A phenylalanine sits in the C-terminal tail of this molybdopterin synthase sulfur carrier subunit from Bacteroidota, just ahead of the closing pair of glycines. It is part of the surface covered by the starting binder, a nanobody.

Target: MQIKLKYFGEIAELIGSTEEVIKVDEGYYSNHLCNLLEKKHRGINSINYRIAINQAISNDTVVLNEADEVAFLPSFAGG

Starting nanobody: EVQLQESGGGLVQAGGSLRLSCAASGSTFRIFYAGWYRQAPGKQREVVAVITSGGSTEYVDSVKGRFTISRDNAKNTVYLQMNSLKPEDTAVYYCNVIFARPPLSSEWGKGTLVTVSS

Folding the sequences together gives this model.
């Protein structure tokens, strides 16, 4: 299935792009996606971020669906 | 086309206050997520404060208790109230606004210079 990734702020600057489309297995979880991107783009794990799935900020691991939009947003964890 | 107009920067003495504004024009979409960023000479642009569509705010530790981010949804405007300014706050301040449209997209302001003299 295809997932649309959107990168904002410092995250976009680190990656050098504002968007990406990736193909993952059906039933892929949001935490697996974050781990995949942290391996692909060295340095992202040093940036505090949160995700929004289809314009809803996600606080928990959830299953992803075909054509979901996952936005990576700058955030803080105490600074 | 959406444009962001920043205002409120300037020269101020340490301990002073400034209020930055970032007004969006040309947009029919609501603000989903917004932030103020700053870039000091020779450094990368860093996030200073963020505000969600629900009104939750977060700040970098160095500005907590001194800076307040807010927004006026009716005016599509984001504010940064900066109190107790320090020389280390000197930077070009940028707003970044993410509009609630499919797909999500963001706009950057052109920046407003804040200079804090000791």
């Amino acid at each position: 299935m295809q997932i649309k990734l959107k990168y904002f702020g410092e995250i976009a600057e680190l990656i050098g792009s504002t968007e990406e489309v990736i193909k993952v297995d059906e039933g892929y979880y949001s935490n697996h996606l974050c781990n995949l991107l942290e391996k692909k783009h060295r340095g992202i794990n040093s940036i505090n971020y949160r995700i929004a799935i289809n314009q809803a900020i996600s606080n928990d691991t959830v299953v992803l669906n075909e054509a979901d939009e996952v936005a990576f947003l700058p955030s803080f964890a105490g600074g | 086309e959406v444009q962001l107009q920043e205002s409120g920067g300037g020269l101020v003495q340490a301990g002073g206050s400034l209020r930055l504004s970032c007004a969006a024009s040309g947009s029919t979409f609501r603000i989903f997520y917004a932030g103020w960023y700053r870039q000091a000479p020779g450094k990368q642009r860093e996030v200073v404060a963020v505000i969600t569509s629900g009104g939750s705010t977060e700040y970098v530790d160095s500005v907590k208790g001194r800076f307040t981010i807010s927004r006026d949804n009716a005016k599509n405007t984001v504010y940064l109230q900066m109190n107790s300014l320090k020389p280390e706050d000197t930077a070009v301040y940028y707003c970044n606004v993410i509009f609630a449209r499919p797909p999500l997209s963001s706009e950057w302001g052109k920046g407003t210079l804040v200079t804090v003299s000791s």

All structures here are computed, and each reported effect comes from a prediction of the interface rather than a measurement. Numbering runs sequentially along each chain, without an antibody scheme.

The tail phenylalanine is target F76, which meets the binder's CDR2 and neighboring framework. CDR3 lies against target F8, Q55 and E69, while CDR1 reaches Q55, I57 and L73. Every edit is to the binder, and each variant is compared with the parent, the best design so far.

Q: Is Y33H+L104P predicted to weaken or strengthen binding?

A: Weaken it. In the parent, CDR1's Y33 packs against target I57 and L73 and hydrogen-bonds to the P74 backbone. CDR3's L104 rests on target F8, Q55 and E69, and its backbone hydrogen-bonds to K6 and E69. Histidine offers less nonpolar surface, and proline lacks a backbone NH. Either could matter, but the variant has no reliable pose to inspect.

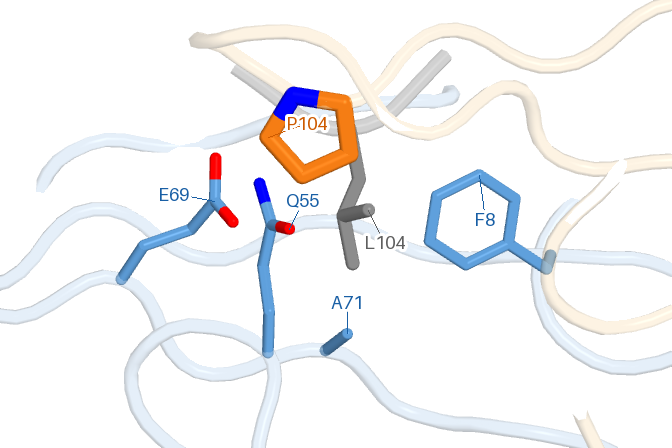
L104P on the parent's pose near F8, Q55 and E69, with the old side chain gray, the new one orange and target residues blue. Here and below, any dashes link polar atoms that lie close in one sampled model; only those that persist from model to model count as bonds in the text.

Q: Before I98M+P102N goes on an order sheet, is it expected to hurt binding?

A: Yes, badly. In CDR3, I98 leans on target F8 and P102 grazes Q55. Replacing a branched side chain and a rigid proline with more flexible residues may loosen the loop, though the new contacts cannot be placed.

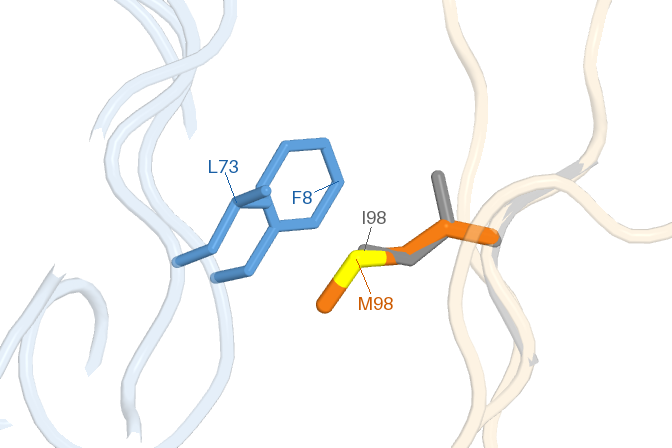
I98M with target F8 and L73.

Q: Is the F32Y+L104F variant predicted to outperform the parent?

A: No, it falls far short. CDR1's F32 lies against target A52 and Q55, and the edit gives it a hydroxyl, while a broad ring replaces leucine beside target F8. Crowding is plausible at either spot, but the docking is too uncertain to tell.

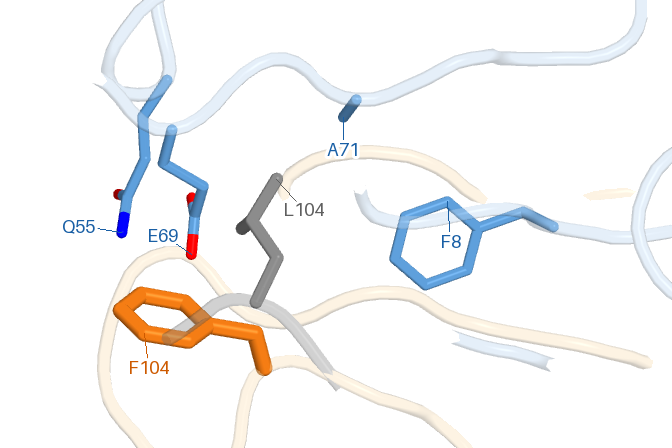
L104F on the parent's pose, near target F8, Q55 and E69.

Q: Indicate whether L104N+S106Y raises, lowers or preserves predicted binding.

A: Lowers it sharply. Both CDR3 positions touch target F8 in the parent. Asparagine brings a polar amide to that aromatic ring, and tyrosine needs much more room than serine. No dependable complex emerges.

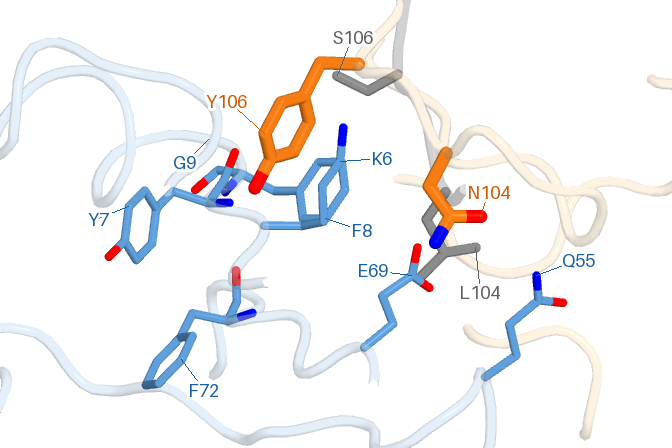
L104N+S106Y on the parent's pose, near target K6, F8 and Q55.

Q: Consider Y33K+L104H. Does modelled binding rise, fall or hold?

A: It falls steeply, and the pose becomes uncertain. Lysine would put a positive charge by target I57 and L73, near R50, while histidine makes the contact with F8 more polar. Both seem poor matches for nonpolar surfaces.

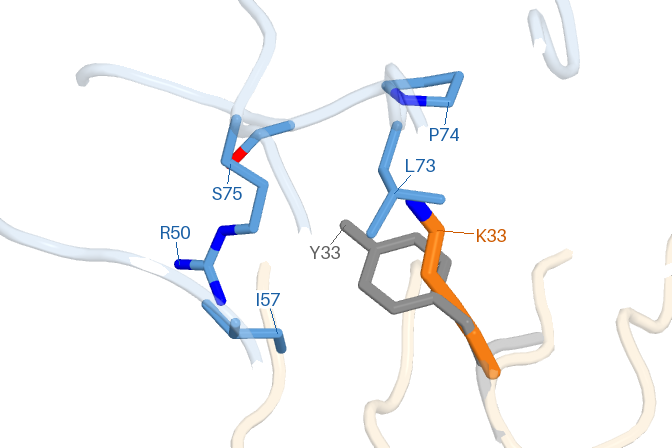
Y33K on the parent's pose, near target R50, I57 and L73.

Q: Does Y33F+P103M weaken or strengthen computed binding?

A: Neither; it is about steady, and the parent stays. Binder F33 loses the hydrogen bond to target P74 and the I57 contact, but packs against L73 and P74. In CDR3, M103 lies along target K4, K6 and E69, where proline only brushed the last two. Either the hydroxyl is dispensable or the new packing offsets its loss.

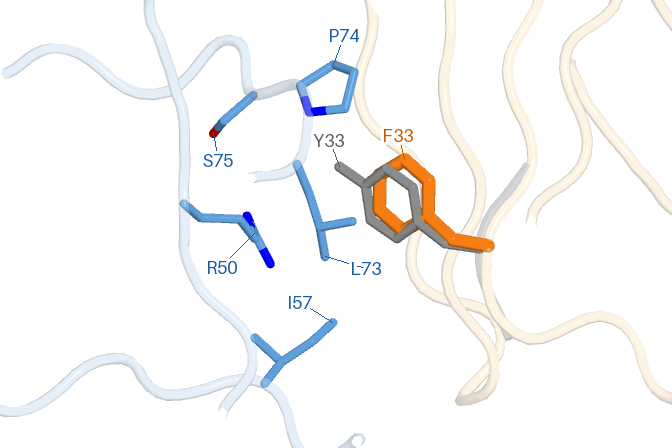
Y33F with target I57, L73 and P74.

Q: If I order T52S+R101G, should I expect binding to suffer?

A: No, the prediction is essentially neutral, so neither edit is kept. CDR2's position 52 lets go of target I57, and CDR3's position 101 goes from a backbone hydrogen bond with Q55 to a faint touch. Backbone bonds from binder V47 to target E10 and from binder L104 to target E69 also vanish. The contacts do not explain why these losses cost so little.

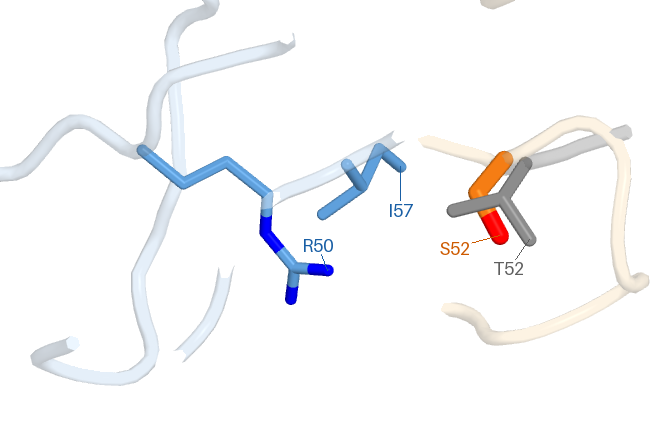
T52S with target R50 and I57.

Q: Does L104P+S105G beat the parent in predicted binding?

A: No, it does far worse, with no trustworthy pose. Binder S105 only skims target F8, so glycine removes little contact but adds flexibility. Proline again removes the leucine side chain and its backbone NH, which may unseat CDR3 from target K6 and E69.

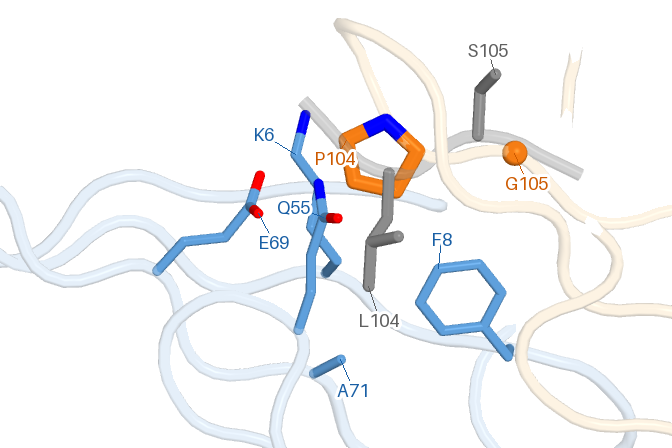
L104P+S105G with target K6, F8 and E69.

Q: Say whether T52L+L104G is expected to raise, lower or preserve binding.

A: Lower it greatly. Leucine adds bulk where binder T52 meets target I57, and glycine leaves nothing to fill the space between F8, Q55 and E69. The binder cannot be placed with confidence, but the recurring losses suggest that leucine's size and shape matter at 104.

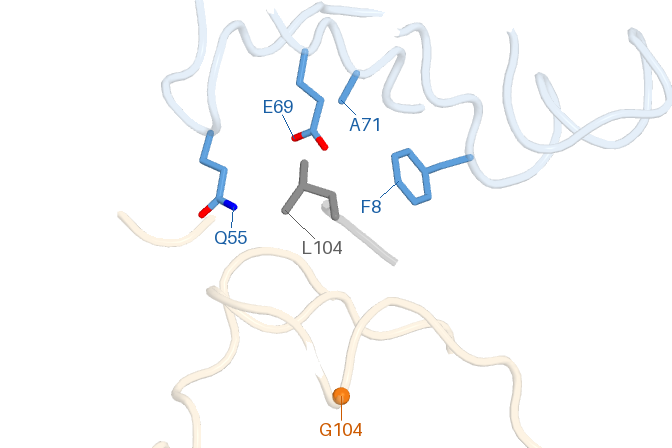
L104G on the parent's pose, near target F8, Q55 and E69.

Q: Take Y33I+E58Y. Is predicted binding raised, lowered or preserved?

A: Lowered by a wide margin. CDR2's E58 forms a salt bridge with target R50, hydrogen-bonds to S75 and the F76 backbone, and packs against F76. Tyrosine cannot supply its charge, and isoleucine removes the ring at 33. Either loss could account for the unresolved pose.

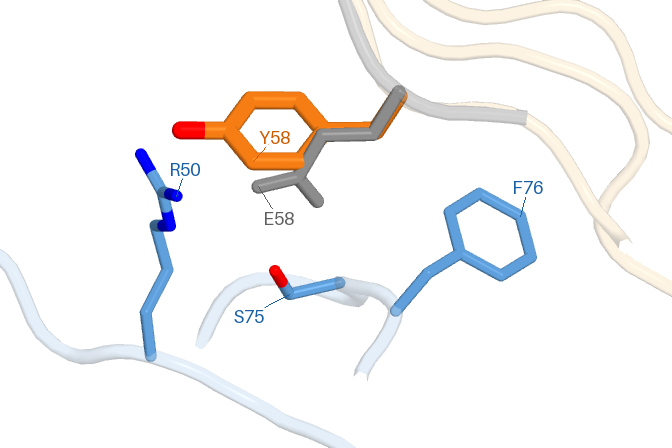
E58Y on the parent's pose, near target R50, S75 and F76.

Q: Is S106T predicted to weaken or strengthen binding?

A: Weaken it. Threonine packs against target F8 just as serine does, so the contacts alone give no explanation. Since this edit comes alone, the added methyl group is responsible, perhaps because a branched side chain fits this spot poorly.

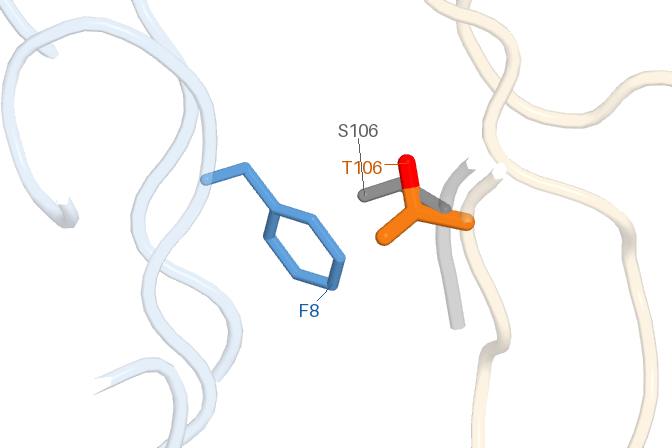
S106T with target F8.

Q: Before E58L+I98Y is ordered, do the predictions say it hurts binding?

A: Yes, severely, and no convincing pose remains. Leucine cannot pair with target R50 or make the carboxylate's hydrogen bonds, while tyrosine may crowd F8. Both replacements of binder E58 remove its charge, although neither is tested alone.

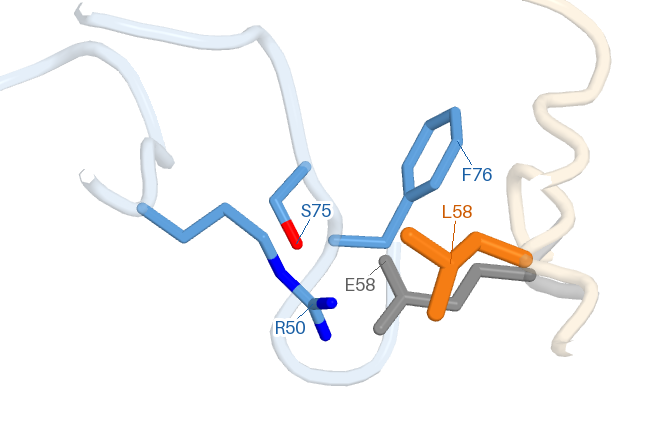
E58L on the parent's pose, near target R50, S75 and F76.

Q: Is R101S+P102N modelled to outperform the parent?

A: No, it underperforms heavily, leaving the pose in doubt. These CDR3 residues lie by target Q55, which binder R101 holds through a backbone hydrogen bond. An earlier variant tolerates glycine at 101, whereas both variants with P102N fare poorly. Asparagine may therefore disturb the loop, though this is unproven.

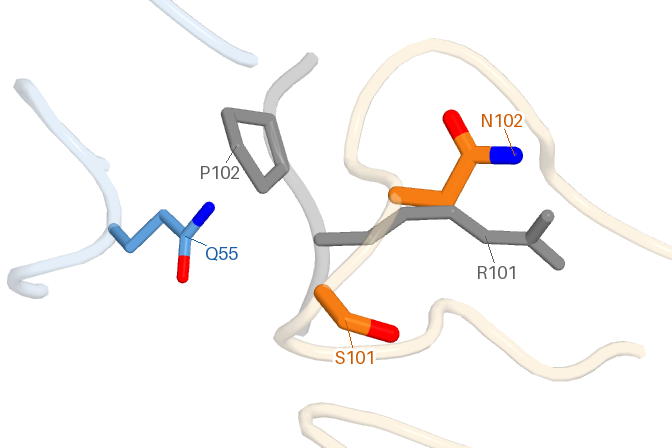
R101S+P102N on the parent's pose, near target Q55.

Q: Indicate whether Y59V+I98V raises, lowers or preserves computed binding.

A: Raises it, and this variant becomes the parent. CDR2's position 59 still only grazes target F76, and V98 keeps the contact with F8. Elsewhere, binder Y33 gains packing against target R50. The smaller side chains may let the binder settle differently, but the credit cannot be divided.

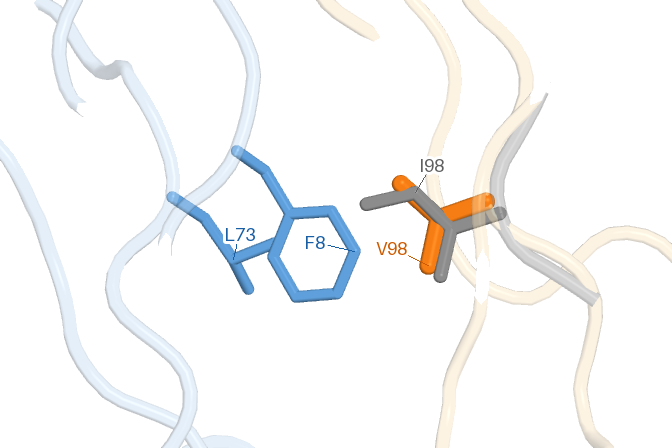
I98V with target F8 and L73.

Q: Consider V59I+S106I. Does expected binding go up, go down or stay level?

A: It goes far down, with no clear docking. Position 59 is marginal to target F76, whereas 106 sits directly against F8. Isoleucine branches like the threonine tried there and is larger, strengthening the inference that 106 has little room.

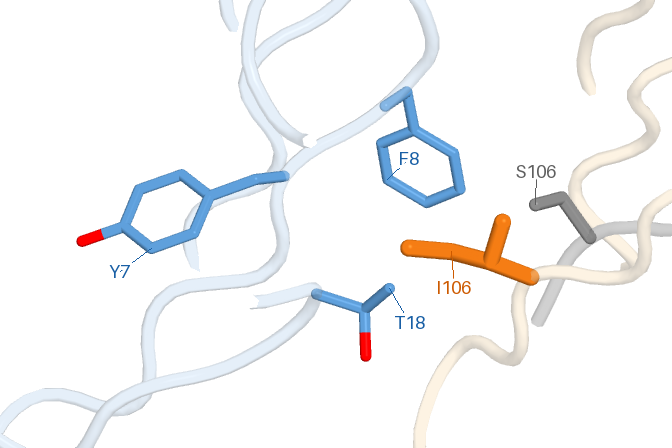
S106I with target Y7, F8 and T18.

Q: Does R30S+L104F weaken or strengthen modelled binding?

A: Weakens it greatly, and the pose is again unreliable. CDR1's R30 has no lasting target contact in this parent, while L104 packs against target F8 and Q55. That casts suspicion on the phenylalanine, which may be too broad, though an indirect role for R30 remains possible.

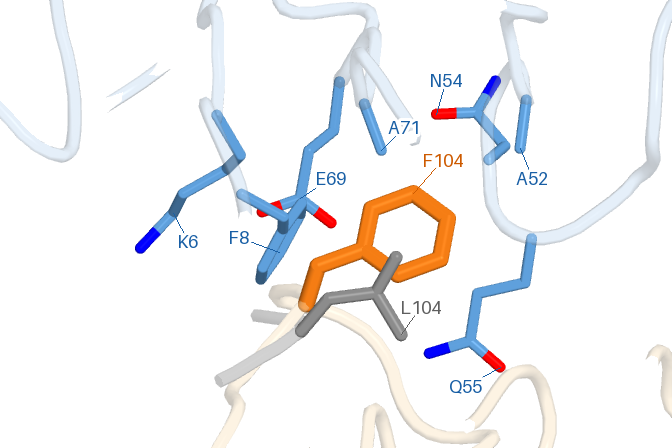
L104F with target K6, F8, Q55 and E69.

Q: Before I put P103F on the order sheet, is it predicted to hurt binding?

A: No, it is predicted to help, and it is carried forward. Proline hardly reaches target E69, whereas phenylalanine packs against K4 and E69, probably along the nonpolar stretches of their side chains. Binder P102 also gains a backbone hydrogen bond to target Q55. This lone edit may improve both surface coverage and the seating of CDR3.

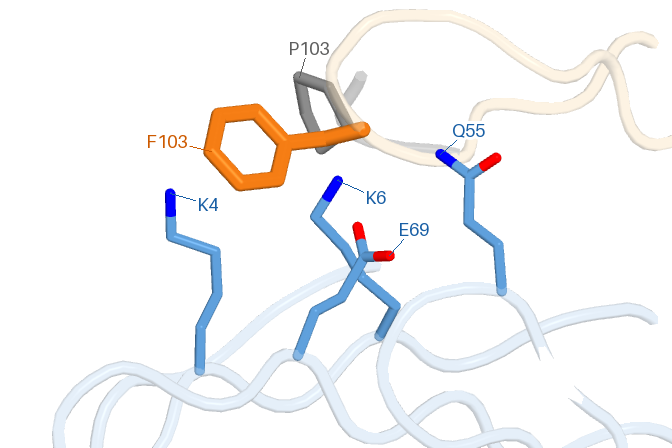
P103F with target K4, K6, Q55 and E69.

Q: Is the S56R+P102R variant expected to outperform the parent?

A: Yes, and it becomes the new parent. R102 keeps the backbone hydrogen bond to target Q55, and binder R30 gains its own bond to Q55. In CDR2, position 56 goes from no regular contact to placing a positive charge near target R50, which should be unfavorable. The new bond may outweigh that repulsion, but neither edit can be credited separately.

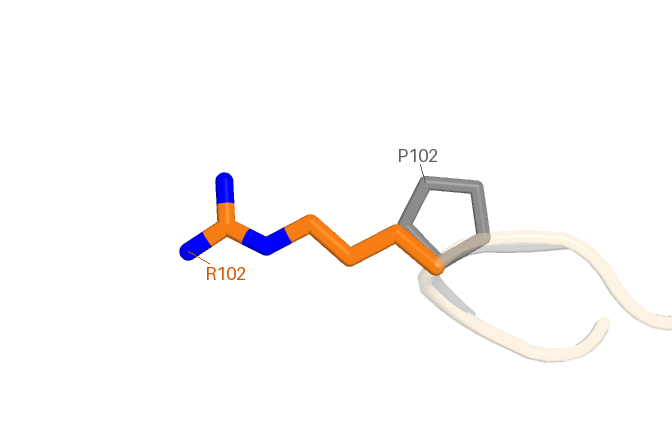
P102R, with no target residue close enough to be drawn.

Q: State whether R30A+V50F raises, lowers or preserves predicted binding.

A: Lowers it drastically. Alanine gives up the hydrogen bond to target Q55. In CDR2, V50 touches only target F76, while F50 spreads over P74, S75 and F76. Yet binder Y37 loses its packing on target G9, and binder V47 its packing on E10. The larger ring may push the framework away, though the lost bond could also contribute.

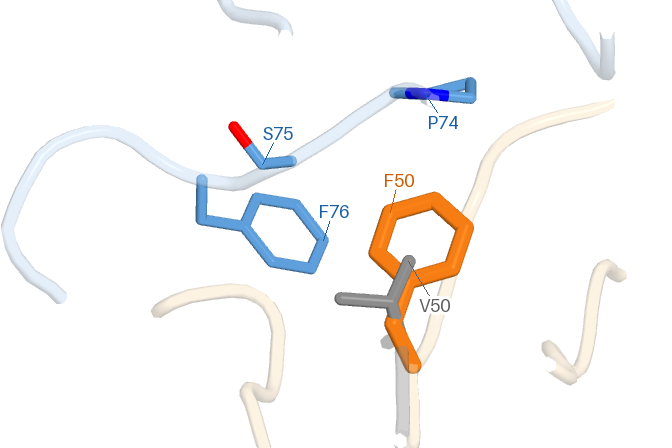
V50F with target P74, S75 and F76.

The best design overall carries S56R+Y59V+I98V+P102R+P103F. It has a confidently modelled interface and is predicted to bind far better than the start.

Final nanobody: EVQLQESGGGLVQAGGSLRLSCAASGSTFRIFYAGWYRQAPGKQREVVAVITSGGRTEVVDSVKGRFTISRDNAKNTVYLQMNSLKPEDTAVYYCNVVFARRFLSSEWGKGTLVTVSS

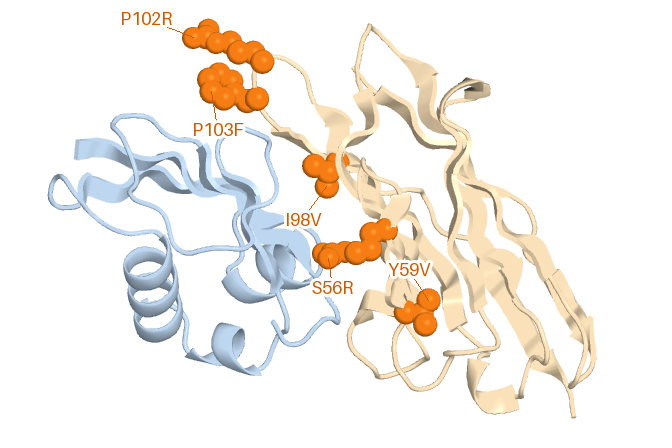
The final complex, with the target pale blue, the binder pale orange and side chains that differ from the start as orange spheres.

Around target F8, the predictions favor a close fit: valine at binder position 98, leucine at 104 and a small serine at 106. Every variant that replaces L104 does worse, although each carries another edit too. Next door, phenylalanine at 103 is favored over proline against target E69. Target Q55 takes hydrogen bonds from binder R30 and the backbone at 101 and 102, and packs against binder F32.

At the target's tail, the predictions favor an aromatic ring at binder 33 against L73, and glutamate at 58 to pair with R50 and bond to the F76 backbone. Binder valines 47, 50 and 60 cradle target F76. The untested framework contacts persist too, with binder Y37 and W108 on target G9 and binder R45 paired with target E13.

The predictions argue most directly against a branched side chain at 106. From paired edits, they also caution against replacing L104, losing the ring at 33 or the charge at 58, adding bulk at 50 or 98, and placing asparagine at 102.